Antibody substitutions against the exosome component CSL4

The target is the Caenorhabditis elegans CSL4 homolog (exos-1), a component of the RNA-processing exosome complex. The site combines strands and loops, with an exposed leucine near positively charged side chains.

Target sequence: MLAETLVAPGDKVLDAIGEYRMGKGLYEANRRIFASVAGFVNVYGFRDKSDNLVQVIEVRRSEDQLDNELLPFHGAIVTAKVMAVGLRFAKCDIISIGDKVYKKRFSALLPKKKLRPLEPELSEPFKNFVRPNDYILAKVCEDAEIKDKFVLSIAEDELGVVLCRGRFGEPMQKVDWNTVVSTRTGKTEPRKMAKVPQKCTLPTQSVA

Starting antibody Fv: VH: EVQLVQSGAEVKKPGESLKISCKASGYSFTSYWIGWVRQMPGKGLEWMGIIYPGDSDTNYAGKFKDQVTISADKSISTAYLQWSSLKASDTAMYYCARFYDTVYGYFDLWGQGTLVTVSS VL: DIQMTQSPSSLSASVGDRVTITCRASQSIDSYLNWYQQKPGKAPKLLIYDASSLQSGVPSRFSGSGSGTDFTFTISSLQPEDIATYYCQQSYSTPYTFGQGTKVEIK

In silico complex, binder last:
Amino acid sequence: MLAETLVAPGDKVLDAIGEYRMGKGLYEANRRIFASVAGFVNVYGFRDKSDNLVQVIEVRRSEDQLDNELLPFHGAIVTAKVMAVGLRFAKCDIISIGDKVYKKRFSALLPKKKLRPLEPELSEPFKNFVRPNDYILAKVCEDAEIKDKFVLSIAEDELGVVLCRGRFGEPMQKVDWNTVVSTRTGKTEPRKMAKVPQKCTLPTQSVA
Amino acid sequence: EVQLVQSGAEVKKPGESLKISCKASGYSFTSYWIGWVRQMPGKGLEWMGIIYPGDSDTNYAGKFKDQVTISADKSISTAYLQWSSLKASDTAMYYCARFYDTVYGYFDLWGQGTLVTVSS
Amino acid sequence: DIQMTQSPSSLSASVGDRVTITCRASQSIDSYLNWYQQKPGKAPKLLIYDASSLQSGVPSRFSGSGSGTDFTFTISSLQPEDIATYYCQQSYSTPYTFGQGTKVEIK
């Protein structure tokens, strides 16, 4: 877990780097990823030169905190924790912007209409997308009806759940973009998972 | 006039089925949630569950899930609360209420209540 | 589920008295708290939403405050028509649970 997962030097963080870019506080040995410093596991995102969302996993010490002067802004990619799920909104806390973790959390709303693109009437339960205690990558956005709260979107394929736990507090593993599996029970749960962008392919260079 | 009008009082025996109604008028029925609230004799209010008539999305409190069915018929602007098999413990006043759900959710319009008596 | 605990369960006060009712949530609910009034034999009526926002048509003697877990409802000067049971309700997380109620009576 991001803010709740403490590691020591030499602890295994991942079985493989997989789809993440390796950030600070990590090293690779025998195809596995280990902490090189004591700290907390964090995942953050940013857009590269080709507008692809890059997800970075790192280990941070607690002293690498952002002060209160930098607010979340429109278009920013943030890491947020889902605190509660209501009828049309999930209540979230913004915990970081890019690689900078806030000292305090900012309250935000994730509207049901911001879970997927182009779904004017959603019939699926909110819980098929996110659940309390999930960590999500989200974009800060505007909403015409919501003026006094930060508003989040996970509608883009690269946004969504990045870390979650099952009903017994166990880590969940991604099966696909809509499904996680319990490492303890083998049972699946629906989620809207953040898709990690593939390597850029070369542009099409021929016309047929 | 904006209002919710509920069906009349019911006297039933344990094991019988029952479906009570809540008819909305004066507003767009499919644009607001309708919730059901139980009040047992001499007791407080209990949130039972809620439906969005536009797409039939429902949400139940755990103790009422699988005990009741909440439904709506948007052609006649009516919400329903239904039991397949009543228990004596189902004796209560039942309110329907419109849930105003923007950022801040609350019940802003209430029906007059339907008294259900289940005698053993 | 979030449990809502009201205190006191009942009270008696004189006309003109300041009446205070508290509501405690089992976890933080930010400001997502409503207050309802239910007069004997009647359906509930919304008084306050979002902890402190007064519903249209509700007299200004009613007020609410608080955030997080601890909330307060106040009647600044109790009137005879305020005899009722008052309920808090959280709208933070489904199910949107009510407090057990506080019965207010005139001495």

All structures and outcomes here come from computed predictions of the interface, not from measurements. Numbering is sequential along each chain. Antibody residues are marked VH or VL, and unmarked residues belong to the target. The parent is the best design so far.

1. Q: Does D to S at VH position 101, with Y to S at VL position 92, hurt or help predicted binding? The aspartate rests against R88; the tyrosine contacts A84 and K91, with a backbone hydrogen bond to K91. A: It hurts, so the parent stays. No reliable pose emerges. Smaller side chains may sacrifice packing, but neither substitution is tested alone.

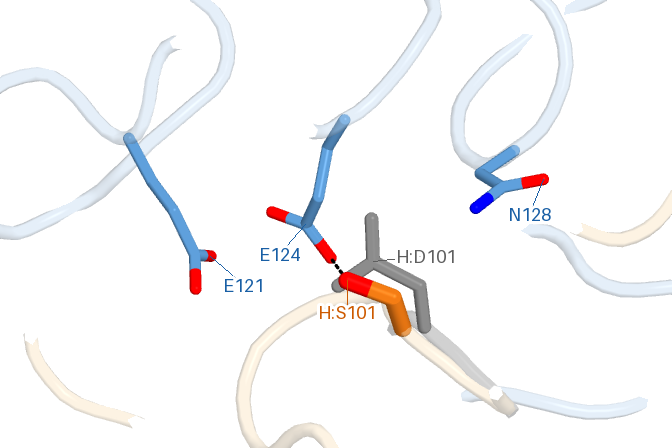
D to S at VH position 101 (old side chain gray, new orange), with the parent overlaid on the new pose and target E121, E124 and N128 in blue. In every panel, a dashed line is a polar contact in that particular model; the text follows the consensus of the predictions, so the two can differ.

2. Q: Is predicted binding impaired by T to D at VH position 102, V to D at VH 103, D to S at VL 30 and D to A at VL 50? VH V103 packs against L109 and I146, VH T102 grazes F89, VL D30 grazes S107, and VL D50 has no stable contact. A: No, it is enhanced, and this becomes the parent. Of the new residues, only VH D103 reaches the target, brushing K149. VL S93 and VL T94 gain hydrogen bonds to the V85 backbone, perhaps outweighing bonds lost to D148 and K91.

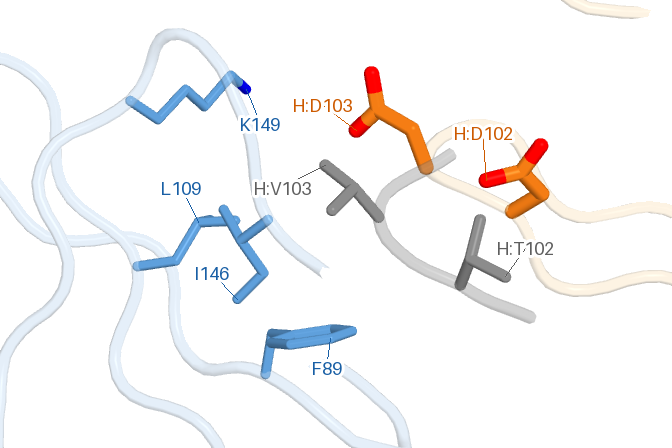
T to D at VH position 102 and V to D at VH 103, with target F89, L109, I146 and K149.

3. Q: Which way does predicted affinity move with D to L at VH position 102 and D to S at VH 103? The first aspartate has no steady partner, and the second brushes K149. A: Sharply downward, and the parent stays. The pose is uncertain, and such sparse original contacts do not explain the drop.

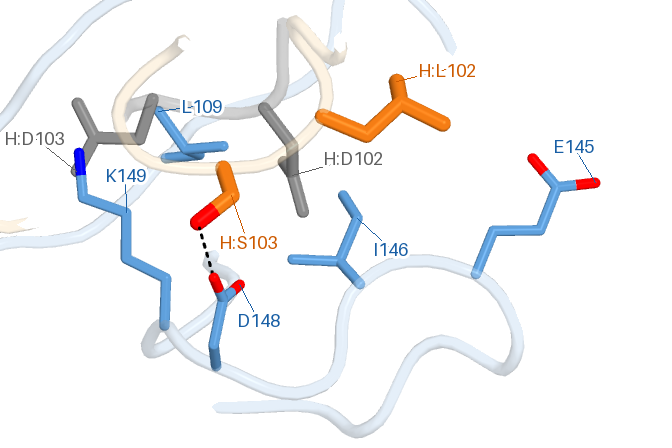
D to L at VH position 102 and D to S at VH 103, parent overlaid, with target L109, E145, I146, D148 and K149.

4. Q: Is S to D at VL position 28 worth synthesizing for tighter binding? This CDR-L1 serine makes no lasting target contact. A: No, it is predicted to bind far worse, so the parent stays. The antibody cannot be placed reliably, and the contacts offer no explanation.

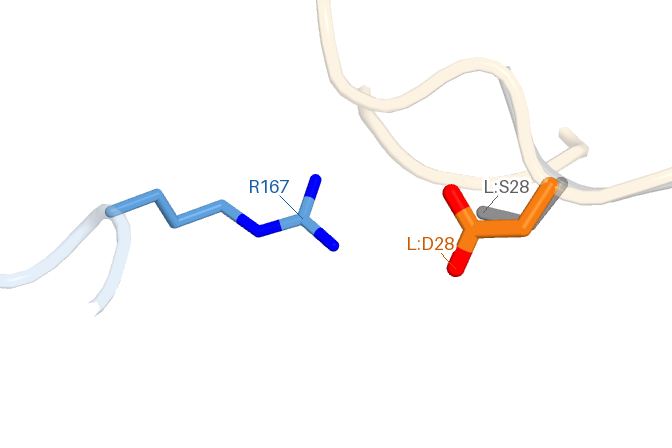
S to D at VL position 28, parent overlaid, with target R167.

5. Q: Is D to E at VH position 101, with D to Y at VH 103 and G to S at VH 105, predicted to improve on the parent? In CDR-H3, VH D101 grazes L87 and R88, VH D103 brushes K149, and VH G105 has no steady partner. A: Yes, greatly, and all three carry forward. The pose shifts. VH E101 packs along L87, R88 and F89, hydrogen bonding to the backbone of the first two. VH Y103 lies against K91 and S107 and hydrogen bonds to D93. VH S105 hydrogen bonds to K91, while VH D102 gains a backbone bond to K91 and a salt bridge with K149. Longer reach and added hydroxyl groups probably help together.

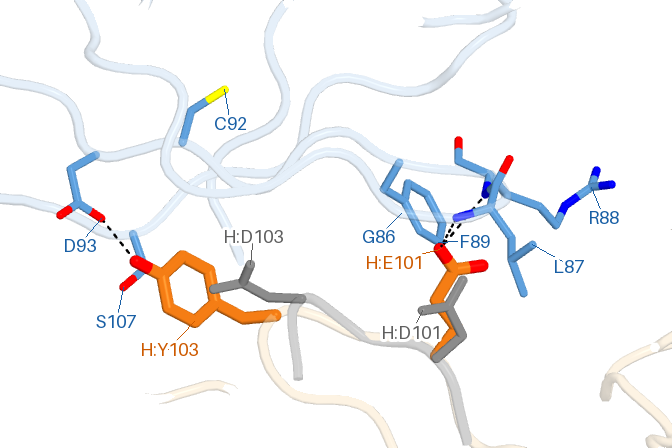
D to E at VH position 101 and D to Y at VH 103, parent overlaid, with target G86, L87, R88, F89, C92, D93 and S107.

6. Q: Does E to D at VH position 101, with Y to E at VH 103 and S to G at VH 105, hurt or help predicted binding? The old residues engage L87 through F89, K91, D93 and S107. A: It hurts badly, and the parent stays. The pose shifts, VH D101 only grazes L87, and the other two lose steady contact. Losing the CDR-H3 network likely explains the fall.

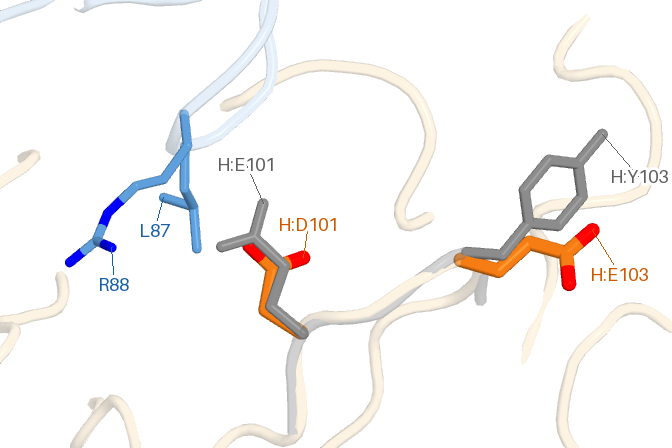
E to D at VH position 101 and Y to E at VH 103, parent overlaid, with target L87 and R88.

7. Q: Is predicted binding impaired by D to N at VH position 102 and Q to E at VL 55? The aspartate pairs with K149 and has a backbone bond to K91; the glutamine has no stable contact. A: No, it is preserved, and the parent stays. VH N102 keeps the backbone bond and trades the salt bridge for a hydrogen bond to D148, apparently an even exchange. VL E55 finds no partner.

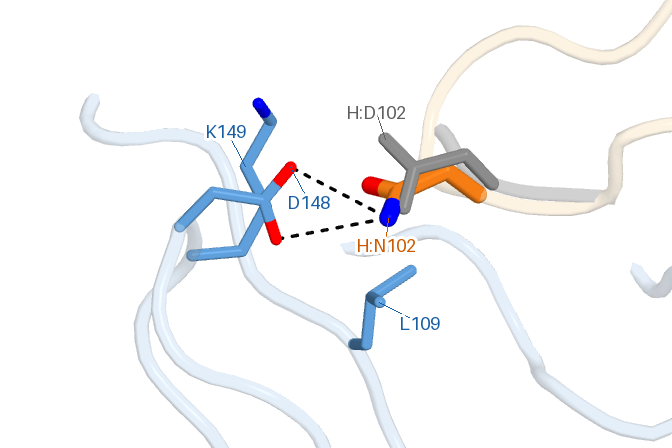
D to N at VH position 102, with target L109, D148 and K149.

8. Q: Is N to L at VH position 59, with Y to M at VL 92 and T to V at VL 94, worth synthesizing for tighter binding? VH N59 and VL T94 pack against L87, and VL Y92 against A84 and P132. A: No, it is predicted to bind worse, and the parent stays. VH L59 and VL V94 scarcely reach L87, and VL M92 keeps only P132. Shape may matter more here than added hydrophobicity.

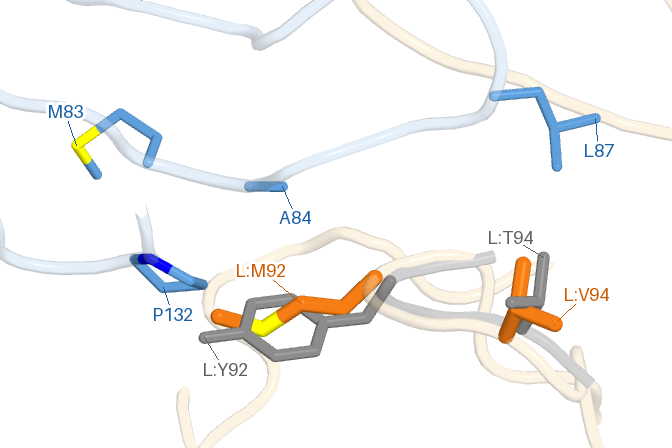
Y to M at VL position 92 and T to V at VL 94, with target M83, A84, L87 and P132.

9. Q: Is D to N at VH position 102, with S to D at VL 28 and S to E at VL 93, predicted to improve on the parent? The aspartate engages K91 and K149; neither serine has a steady contact. A: Yes, slightly, and this becomes the parent. VH N102 bonds to K91 and D148 as in round 7, and neither new acid engages the target, so the contacts leave the gain unexplained. VL D28, damaging in round 4, is tolerated in this background.

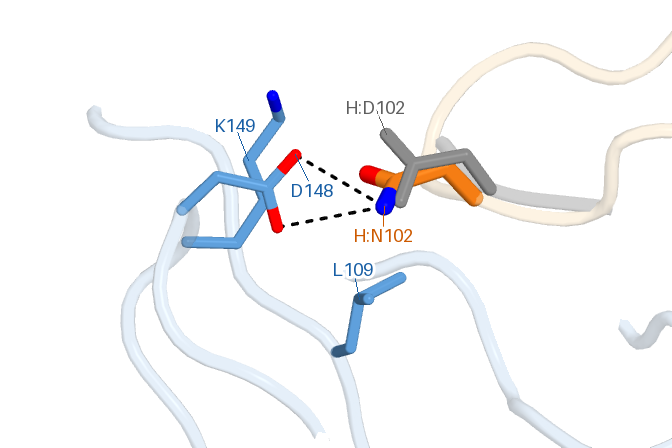
D to N at VH position 102, with target L109, D148 and K149.

10. Q: Does L to Y at VH position 109, with S to E at VL 91 and Y to F at VL 96, hurt or help predicted binding? Of these, only VL Y96 has a steady contact, with L87. A: Neither, so the parent stays. VL F96 keeps that packing, VH Y109 has no partner, and VL E91 forms a salt bridge with K91. The cost of stripping water from the charges may cancel the bridge's benefit.

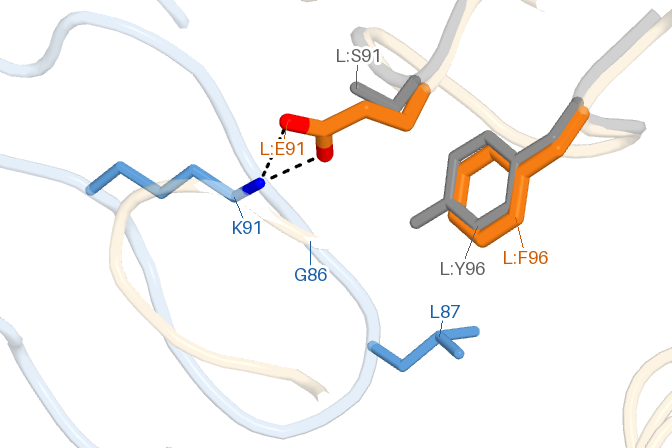
Y to F at VL position 96 and S to E at VL 91, with target G86, L87 and K91.

11. Q: Is predicted binding impaired by Y to F at VH position 104, L to Y at VH 109 and S to E at VL 91? None of the old residues contacts the target consistently. A: No, it is about unchanged, and the parent stays. VL E91 again pairs with K91, which VH F104 brushes. The VH Y104 hydroxyl seems dispensable here.

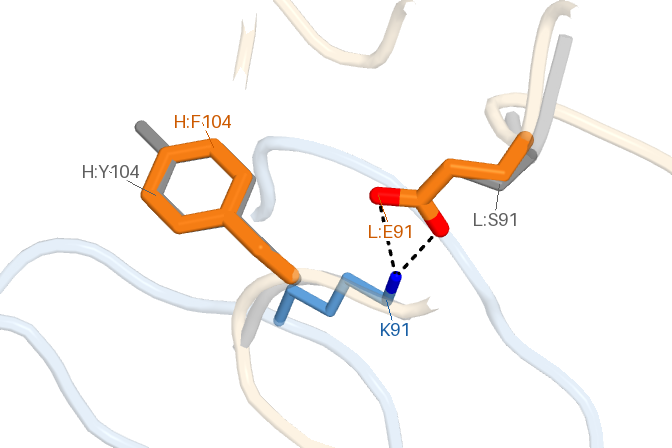
S to E at VL position 91 and Y to F at VH 104, with target K91.

12. Q: Which way does predicted affinity move with E to D at VH position 101, L to Y at VH 109 and S to E at VL 91? Only the glutamate has steady contacts, packing along L87 through F89 and bonding to their backbone. A: It stays about level, and the parent remains. VH D101 keeps only F89 packing, while VL E91 pairs with K91. That bridge may compensate, or the backbone bonds may matter less than they appear to.

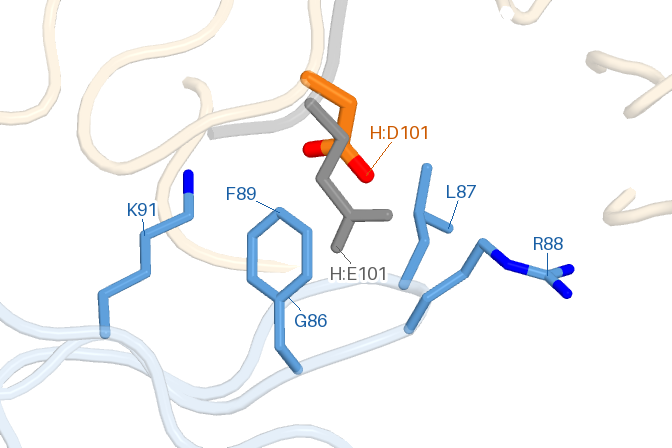
E to D at VH position 101, with target G86, L87, R88, F89 and K91.

13. Q: Is S to N at VH position 105, with L to Y at VH 109 and S to E at VL 91, worth synthesizing for tighter binding? VH S105 hydrogen bonds to K91; the others lack stable contacts. A: No, weaker binding is predicted, and the parent stays. VH N105 keeps the bond, but VL E91 forms no salt bridge. Since the other two substitutions are tolerated in rounds 10 to 12, the larger asparagine may be crowding the space around K91.

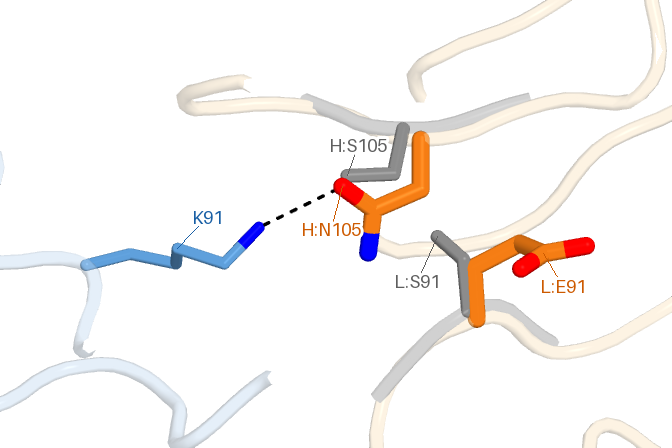
S to N at VH position 105 and S to E at VL 91, with target K91.

14. Q: Is Y to E at VH position 52 predicted to improve on the parent? This CDR-H2 tyrosine lies against R88. A: No, it is a step backward. VH E52 still touches R88, but the arginine's salt bridge moves from VH D55 to VH E101, and VH N59 and VL T94 lose their packing against L87. The ring probably helps seat this target loop.

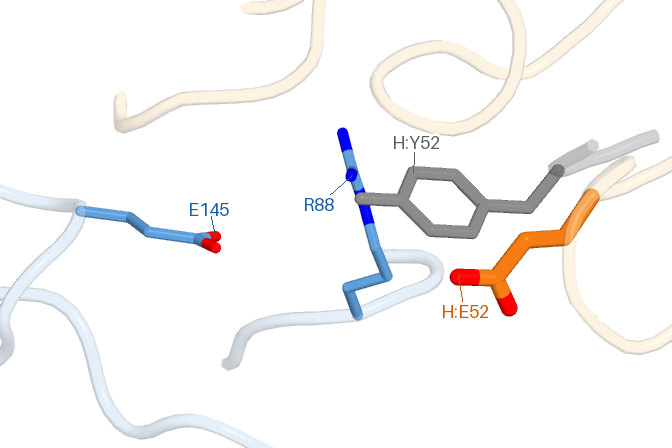
Y to E at VH position 52, with target R88 and E145.

The best design comes from round 9. Its interface is confidently modelled, and it is predicted to bind far better than the start.

Final sequence: VH: EVQLVQSGAEVKKPGESLKISCKASGYSFTSYWIGWVRQMPGKGLEWMGIIYPGDSDTNYAGKFKDQVTISADKSISTAYLQWSSLKASDTAMYYCARFYENYYSYFDLWGQGTLVTVSS VL: DIQMTQSPSSLSASVGDRVTITCRASQDISSYLNWYQQKPGKAPKLLIYAASSLQSGVPSRFSGSGSGTDFTFTISSLQPEDIATYYCQQSYETPYTFGQGTKVEIK

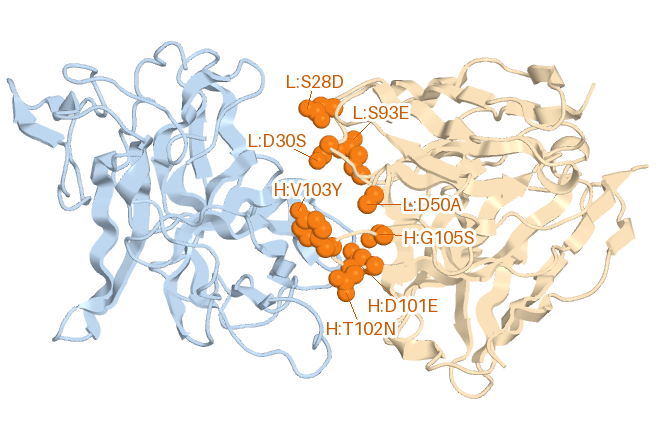
The whole final complex, with the target pale blue, the antibody pale orange and side chains that differ from the start as orange spheres.

The predictions favor enclosing L87 with aromatic and nonpolar side chains (VH W33, VH I50, VH F99 and VL Y96), edged by polar VH N59 and VL T94. R88 suits a ring at VH 52 and an acid at VH 55, while VL Y32 and VL Y92 cover the patch around A84.

In CDR-H3, they favor glutamate at VH 101, tyrosine at VH 103 and serine at VH 105 as a set, spanning L87 to D93. Either asparagine or aspartate serves at VH 102, and aspartate at VH 101 is tolerated alongside VL E91 and VH Y109.

They argue against undoing that CDR-H3 set, swapping the VH 52 ring for glutamate, or making VH 59, VL 92 and VL 94 nonpolar together. Enlarging VH S105 also looks risky, and an extra salt bridge to K91 brings no predicted gain in the combinations tried.